The target is an HTH arsR-type domain-containing protein: MAKATVLPERQRGVCCPPRLLLPAAKVDDLAELLKAIADPTRLQMVLALREASEPVCVCDFTAAFELSQPTVSHHMGKLREAGLVEASRRGIWTYYRLRRDLPAPVRRLIASLG

The starting antibody Fv, with VH and VL each numbered sequentially, is: VH: QVQLVQSGAEVKKPGASVKVSCKAFGYTFTDFGIHWVRQAPGQGLEWVGWIDPLDGDTNYAQKFQGRVTMTRDTSISTAYMELSRLRSDDTAVYYCARPHLTNITLAIWGQGTMVTVSS VL: DIQMTQSPSSVSASVGDRVTIACRASESIGRLLNWYQQRPGKAPQLLIYAASNLESGVPSRFSGSGSGTDFTLTINSLQPEDFATYYCQQYVVIRPTFGGGTKLEIK

Folding the sequences together gives this model.
């Protein structure tokens, strides 16, 4: 906060509660989204998908993160269940990308990371 | 307060085109994609396509590829769906829909536009 | 495309009854399934998202369950306003698919 600003003097017993922006159920939905990306591995995966111009193969994630395919699939599963990514198959290969239909508030959140 | 309002019913002959509008109220139009879903009389729901109003990018169901065009005018917060070379089996109610604030689930629906194609 | 199969296509029931509607996906969709209610002449209304989460304002007599390929919508103690058509819909990819619908009629 700006430290050059003098705050109004408070009167004891008088409270000015902040506006509650979201209904409780929608707060829970947003919290689930944030939990899905709060893991360091999943955060890096989201950032990689944000920067990619094409869907990213599971094998590229296993190489980049030095993780097994089941571990990569586990993390991608959590992102998919949060509605952040979608999977596609080409032959035996699984590819991931950020969903293009994410609401702009969610896209802006992801854009602001790292 | 958030709502989508669609244009009125249309009656068309086979071979013609129809353009349905969907005007957004109560939110920033470019923040959310617009989906189009249709329903033939007595039938279920069928996805037609999607447009990102920010950049105009689209994705159409394969069934409609080559016959549907989705556009928008951001200055009036309005999305459009145009379906050409109409057939009698295109007779349906056409809905536009928008996702939730925080997820991709379609939560806000327009009232629907009846398009009747009769010979 | 992921095919969604609903059963039954229609059901007759009385006020107060418990009704169960099934939806099956042609491949695993995790929990990424919505349920919609559509009253005659009206647009669909979201009831349940993510298989089991009630949309704001939806009465607690509605519940959803399932994951993977098999999903269920349950209505406990039917009310007169519940007589409508119900649709499931997958959203695991940008291009959703809908079930064929289940029409719930008054007996």
């Amino acid at each position: 906060m700006a430290k050059a600003t003098v705050l109004p003097e408070r009167q004891r017993g008088v409270c000015c509660p902040p506006r509650l922006l979201l209904p409780a159920a929608k707060v829970d939905d947003l919290a689930e989204l944030l939990k899905a990306i709060a893991d360091p591995t999943r955060l890096q995966m989201v950032l990689a998908l944000r920067e990619a111009s094409e869907p990213v193969c599971v094998c590229d994630f296993t190489a980049a993160f030095e993780l097994s395919q089941p571990t990569v699939s586990h993390h991608m599963g959590k992102l998919r269940e949060a509605g952040l990514v979608e999977a596609s198959r080409r032959g035996i290969w699984t590819y991931y990308r950020l969903r293009r239909d994410l609401p702009a508030p969610v896209r802006r959140l992801i854009a602001s990371l790292g | 307060q958030v709502q989508l309002v669609q244009s009125g019913a249309e009656v068309k002959k086979p071979g013609a085109s129809v353009k349905v509008s969907c005007k957004a109220f109560g939110y920033t139009f470019t923040d959310f994609g617009i989906h189009w879903v249709r329903q033939a009389p007595g039938q279920g729901l069928e996805w037609v396509g999607w447009i990102d109003p920010l950049d105009g990018d689209t994705n159409y169901a394969q069934k409609f590829q080559g016959r549907v065009t989705m556009t928008r005018d951001t200055s009036i917060s309005t999305a459009y769906m145009e379906l050409s070379r109409l057939r009698s089996d295109d007779t349906a109610v056409y809905y536009c829909a928008r996702p939730h604030l925080t997820n991709i689930t379609l939560a806000i629906w327009g009232q629907g536009t009846m398009v009747t194609v009769s010979s | 495309d992921i095919q969604m199969t609903q059963s039954p296509s229609s059901v007759s029931a009385s006020v107060g009854d418990r009704v169960t509607i099934a939806c099956r996906a042609s491949e695993s969709i995790g929990r990424l399934l919505n349920w919609y209610q559509q009253r005659p002449g009206k647009a669909p209304q979201l009831l349940i998202y993510a298989a089991s989460n009630l949309e704001s304002g939806v009465p607690s007599r509605f519940s959803g369950s399932g994951s993977g390929t098999d999903f269920t919508l349950t209505i406990n103690s039917l009310q007169p306003e519940d007589f409508a058509t119900y649709y499931c819909q997958q959203y695991v990819v940008i291009r959703p698919t809908f079930g064929g619908g289940t029409k719930l009629e008054i007996k």

Every structure and outcome here comes from a model's prediction of the interface, with nothing measured in the lab.

Round 1 pairs VH D31L with VL Y49W, and computed binding goes down sharply. In the starting design, our first baseline, VH D31 forms a salt bridge with target R108 and a backbone hydrogen bond with target A104, while VL Y49 hydrogen bonds to target D29. The mutant cannot be placed on the target with confidence. Lost polar contacts are a plausible cause, but either mutation could be responsible.

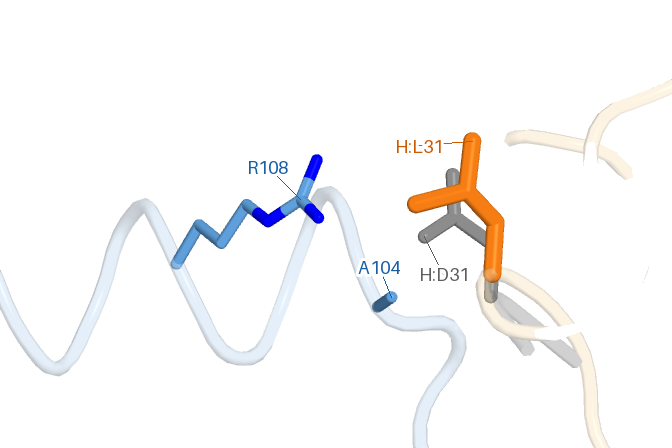
VH D31L beside target A104 and R108, with the old side chain in gray, the new one in orange and target residues in blue. The close-ups each come from a single predicted structure, whose polar contacts are dashed; the discussion ignores those that don't recur across predictions.

Round 2 tries VL N53V, and predicted affinity is about the same. The asparagine only grazes target D29, and valine makes no lasting contact, so there seems to be little to lose or gain. The baseline stays.

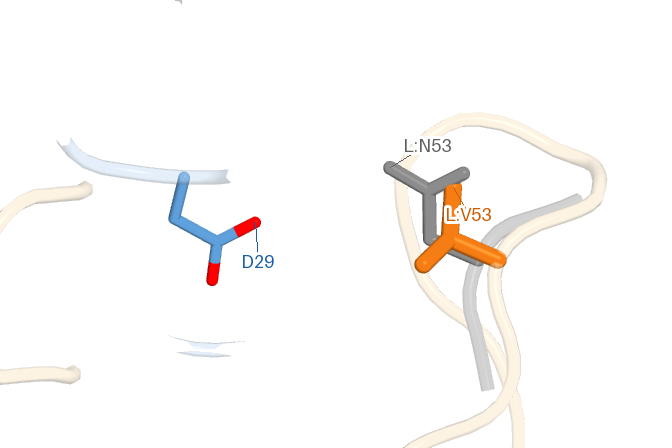
VL N53V, shown with target D29.

In round 3, VH D31G and VL S28E together leave computed binding essentially unchanged. Glycine gives up the salt bridge to target R108 but keeps the hydrogen bond to target A104, which needs only backbone atoms. VL position 28 brushes target R80 before and after. In this combination the salt bridge appears dispensable, though neither mutation is kept.

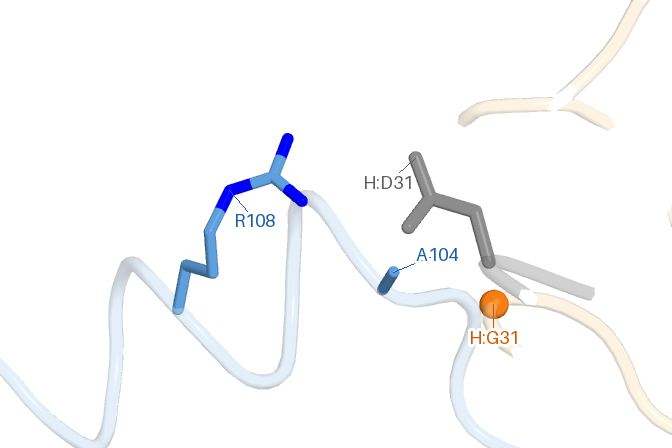
VH D31G next to target A104 and R108.

Round 4 makes VH W50E, which badly underperforms in silico. The tryptophan lies against target R100 and D101, and without it the model finds no reliable arrangement for the complex. Glutamate removes a broad aromatic surface and could put a negative charge near target D101. Either effect might explain the drop.

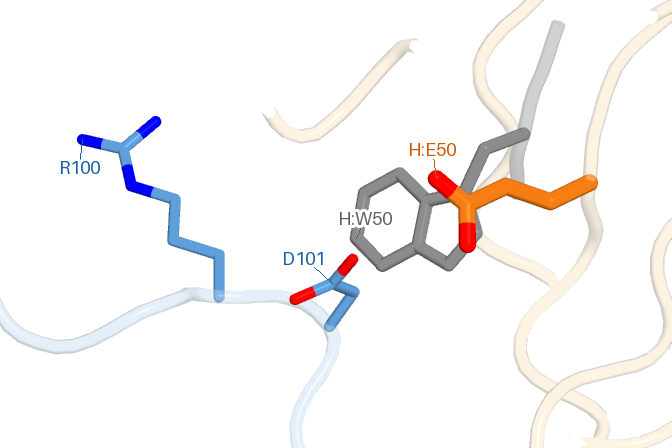
VH W50E with target R100 and D101.

Round 5 combines VH D31L with VL Y49I, and predicted affinity is far lower. Leucine cannot form the salt bridge to target R108, and isoleucine has no hydroxyl to offer target D29. Again the modelled complex is too uncertain to read. Rounds 1 and 5 both alter the same two positions, so they cannot tell us which matters more.

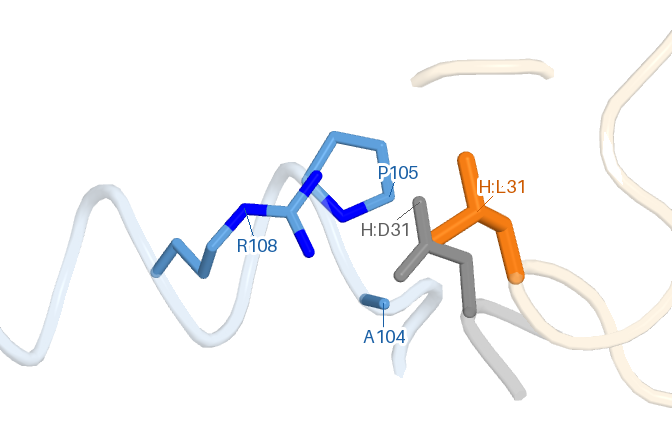
VH D31L near target A104, P105 and R108.

Round 6 introduces VH T102Y and VL R31S, and computed binding goes up. The threonine in CDR-H3 only skims target D29, P103 and V106, whereas tyrosine rests against target L30 and P105, nonpolar side chains that suit an aromatic ring. At VL position 31, an arginine that hardly reaches target E81 gives way to a serine that hydrogen bonds to it through both backbone and side chain.

Elsewhere, VH P99 meets target P103 and VH N103 gains a hydrogen bond to target D29, while the links from VH D52 to target R107 and from VH H100 to target K26 disappear. The credit cannot be divided between the mutations, and both enter the baseline.

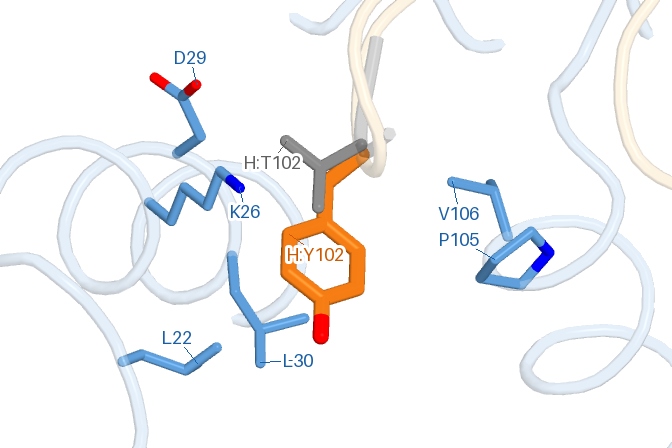
VH T102Y among target L22, K26, D29, L30, P105 and V106.

Round 7 tests VH D31V with VH I104N, a pair expected to hurt severely. In the baseline, VH I104 nestles against target R99, D101 and L102, and VH D31 pairs with target R108. The mutant yields no trustworthy structure. A polar amide may be a poor substitute for isoleucine's hydrocarbon, but the valine could also account for the loss.

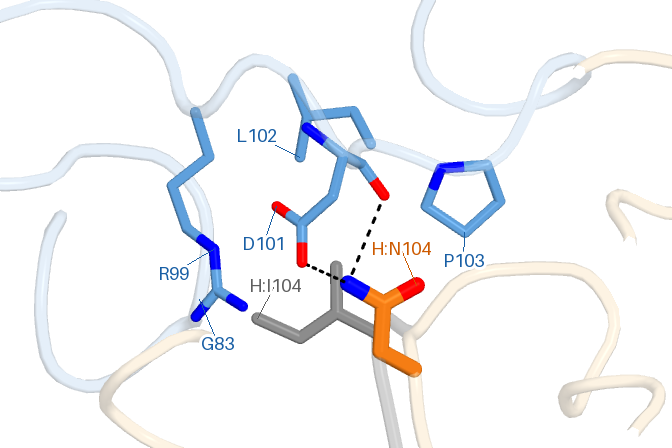
VH I104N with target G83, R99, D101, L102 and P103.

With VH Y102R in round 8, predicted affinity is lower. Arginine leaves target L30 and P105 for target D29 and E32, forming a salt bridge with the aspartate. Other contacts shift too: VH D52 regains target R107, but VH W50 no longer leans on target R100. The new charge pairs apparently do not make up for the lost ring contacts, and tyrosine stays.

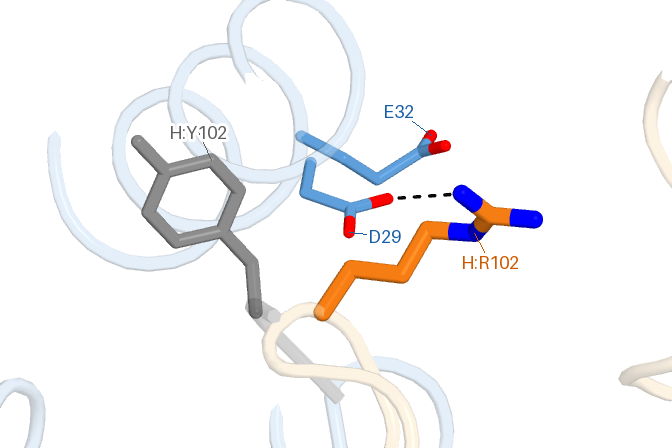
VH Y102R near target D29 and E32, with the old binder laid onto the new pose.

Round 9 brings VL G30D and VL I94Y, and computed binding holds level. The tyrosine keeps the backbone hydrogen bond to target E86 and the contact with target D101, and adds a hydrogen bond to target R100. The aspartate forms a salt bridge with target R80 but also sits near the negatively charged target E81, which glycine only grazed. Attraction and repulsion may cancel, and the baseline is unchanged.

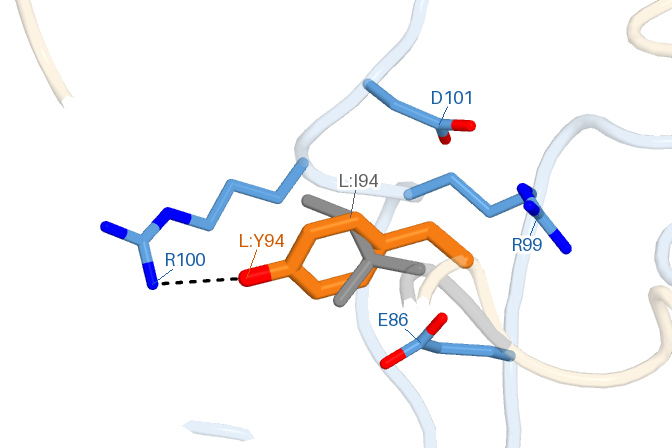
VL I94Y alongside target E86, R99, R100 and D101.

Round 10, VH L101I plus VL Y91F, performs about as well as the baseline in silico. Isoleucine sits more closely against target K26 and P105 than leucine does, with no evident benefit. VL position 91 holds target R99 through its backbone, so that hydrogen bond survives removal of the tyrosine hydroxyl. Neither mutation is carried forward.

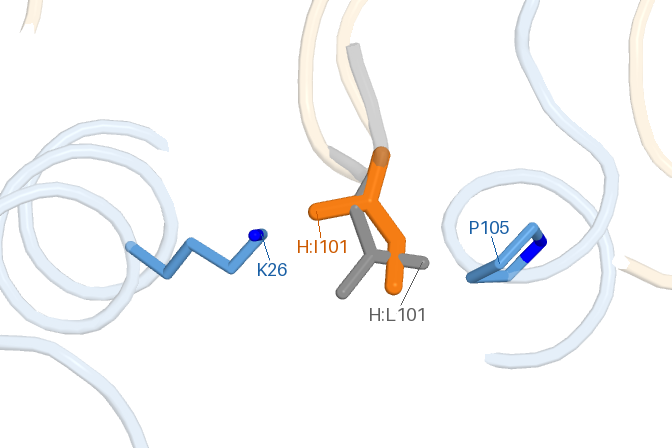
VH L101I beside target K26 and P105.

Round 11 tries VH L101Q and VL L32V, and predicted affinity hardly moves. Glutamine hydrogen bonds to target K26 and touches target P105, while the shorter side chain at VL position 32 trades target E81 for R80. Meanwhile, the hydrogen bonds from VL S31 to target E81 and from VL Y49 to target D29 are lost. This looks like an even exchange, and the baseline stands.

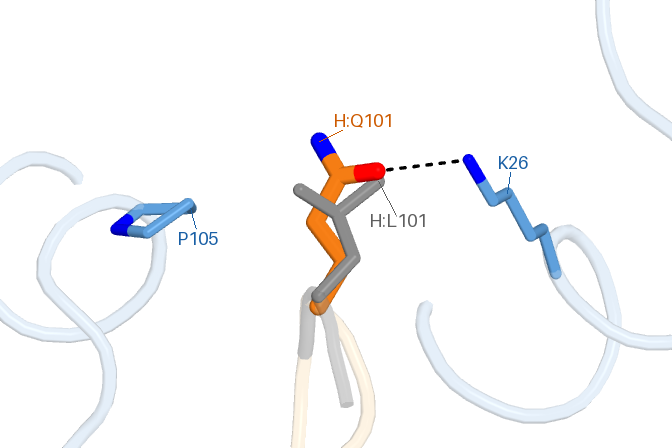
VH L101Q beside target K26 and P105.

Round 12 combines VH I104L with VL N53K and outperforms the baseline in silico. Leucine keeps isoleucine's contacts with target R99, D101 and L102 and also reaches target G83. Lysine turns an idle position into a salt bridge with target E32. Around them, VH D52 recovers its salt bridge to target R107, and contacts with target P103 and P105 are reshuffled.

Valine made no difference at VL position 53 in round 2, which suggests that any gain there takes length and positive charge. The leucine may contribute as well, and both mutations join the baseline.

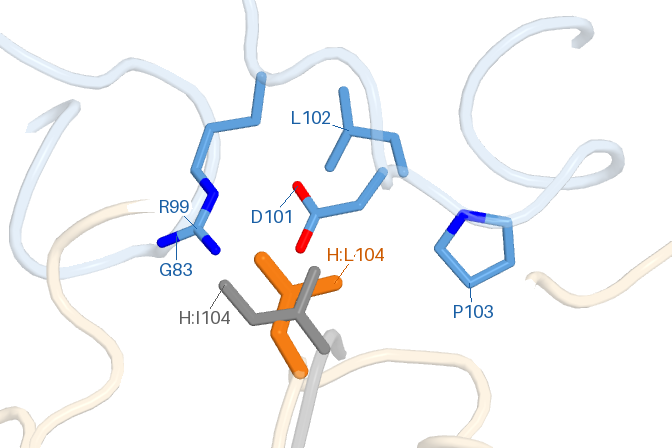
VH I104L among target G83, R99, D101, L102 and P103.

Round 13 makes VH N103S, with no appreciable change in computed binding. The shorter serine loses asparagine's hydrogen bond to target D29, while VH L104 picks up contact with target P103. That bond may matter little because other binder residues also engage the same aspartate. The baseline keeps asparagine.

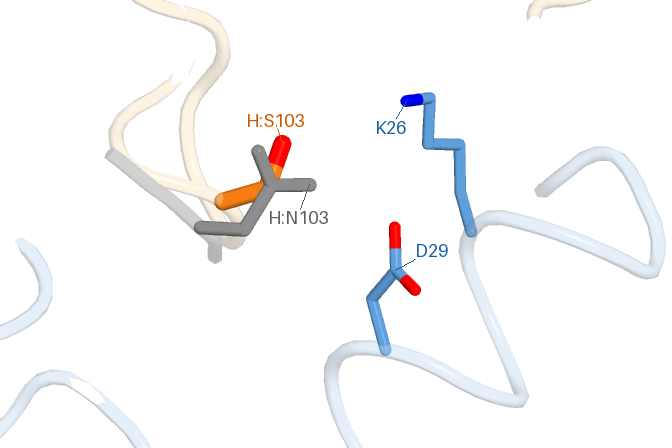
VH N103S with target K26 and D29.

In round 14 the mutation is VH N59E, and predicted affinity is higher. Asparagine makes only glancing contact with target R100, but the longer, negatively charged glutamate forms a salt bridge with it, joining VH D57 and VH W50 around that arginine. VL V93 also settles against target E86. As a lone mutation, VH N59E gets the credit, probably because arginine's broad charged group can accommodate more than one carboxylate. It becomes part of the baseline.

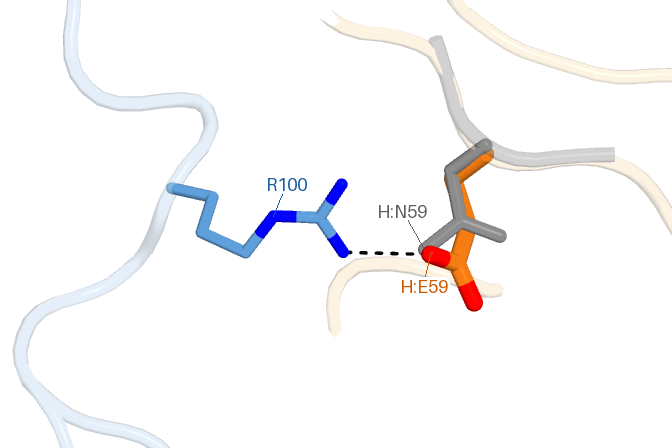
VH N59E next to target R100.

Round 15 pairs VH D31L with VH D52S, and computed binding goes down. Leucine preserves the backbone hydrogen bond to target A104 but loses the salt bridge to target R108, and serine loses the one to target R107. VH L101 and VH Y102 also slip away from target P105 and D29, respectively. Leaving neighboring arginines without acidic partners is a likely cost, though the mutations cannot be judged separately.

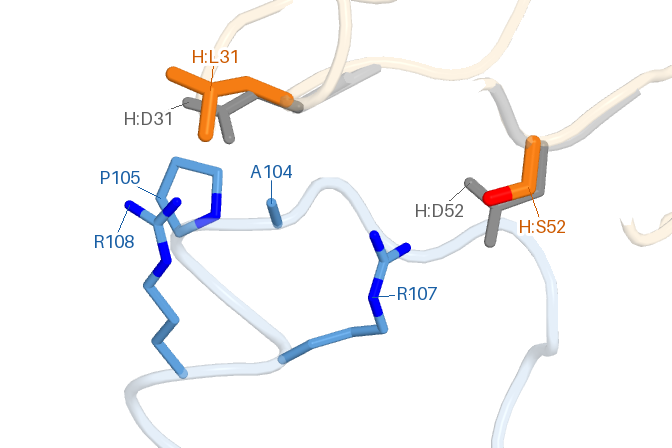
VH D31L and VH D52S with target A104, P105, R107 and R108.

Round 16 tests VH D31V alone, and predicted affinity is far lower. Valine retains the backbone bond to target A104 and the contact with target P105, but the salt bridge to target R108 is gone, and VH L104 loses touch with target L102. Charge may be only part of the explanation, since glycine was tolerated in round 3, on an earlier baseline and with a second mutation. Valine's branched shape might suit the loop poorly, but the contacts do not explain why it fares worse than the pair in round 15.

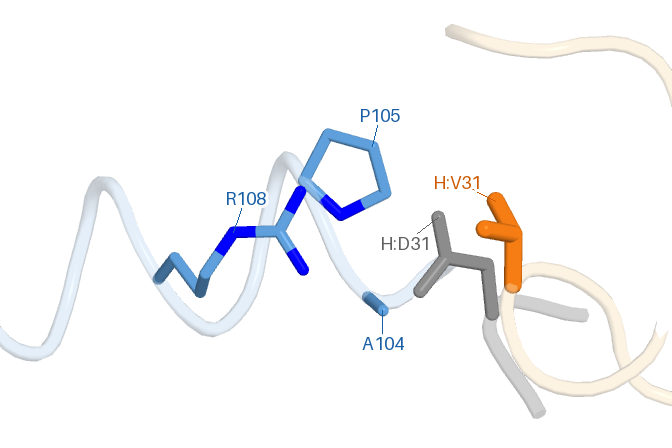
VH D31V near target A104, P105 and R108.

Round 17 puts VH D31S together with VL K53T, which is expected to hurt a great deal. Serine keeps only the backbone bond to target A104, losing contact with target P105 and R108. Threonine makes no stable contact where the baseline's lysine bridges to both target D29 and E32. Removing charge pairs at separate parts of the site plausibly explains the drop, in unknown proportions.

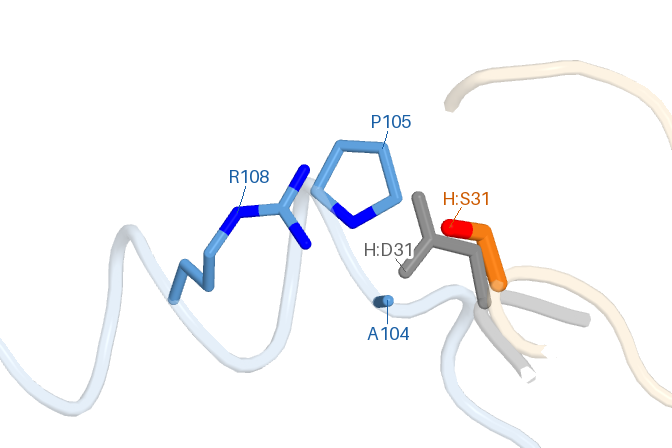
VH D31S near target A104, P105 and R108.

The best design overall is the baseline set in round 14, with predicted affinity far higher than at the start. It carries VH N59E, T102Y and I104L, along with VL R31S and N53K.

Its sequence is: VH: QVQLVQSGAEVKKPGASVKVSCKAFGYTFTDFGIHWVRQAPGQGLEWVGWIDPLDGDTEYAQKFQGRVTMTRDTSISTAYMELSRLRSDDTAVYYCARPHLYNLTLAIWGQGTMVTVSS VL: DIQMTQSPSSVSASVGDRVTIACRASESIGSLLNWYQQRPGKAPQLLIYAASKLESGVPSRFSGSGSGTDFTLTINSLQPEDFATYYCQQYVVIRPTFGGGTKLEIK

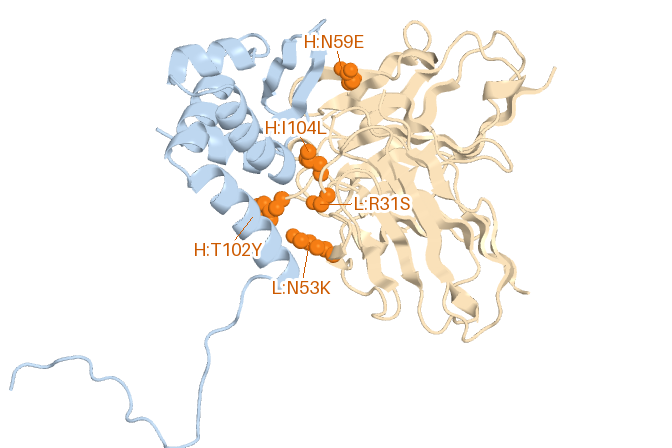
The whole final complex, with the target in pale blue, the binder in pale orange and the side chains that differ from the start as orange spheres.

Against this target, the predictions favor acidic side chains facing its arginines: VH D57 and E59 at target R100, VH D52 at target R107, and VH D31 at target R108. The acidic helix face bearing target D29 and E32 suits the opposite charge, supplied by VL K53, along with a hydrogen bond donor such as VL Y49. A small polar serine at VL position 31 fits beside target E81.

The predictions also favor aromatic and aliphatic bulk among those charges: VH W50 against target R100 and D101, VH Y102 against target L30, and VH L104 against target G83 and L102. The mutations at VH 102 and 104 and VL 31 and 53 arrived in pairs, so their individual worth is less certain than that of VH N59E. VL positions 91 to 94 hold target R99 and E86 largely through backbone hydrogen bonds, and the substitutions tried there, like those at VH 101 and 103, are tolerated.

The changes to avoid, going by the predictions, are glutamate at VH 50, arginine at VH 102 and valine at VH 31, each of which lowers computed binding by itself. Leucine or serine at VH 31, serine at VH 52, asparagine at VH 104, threonine in place of VL K53 and replacements for VL Y49 also deserve caution, although they appear only in combinations.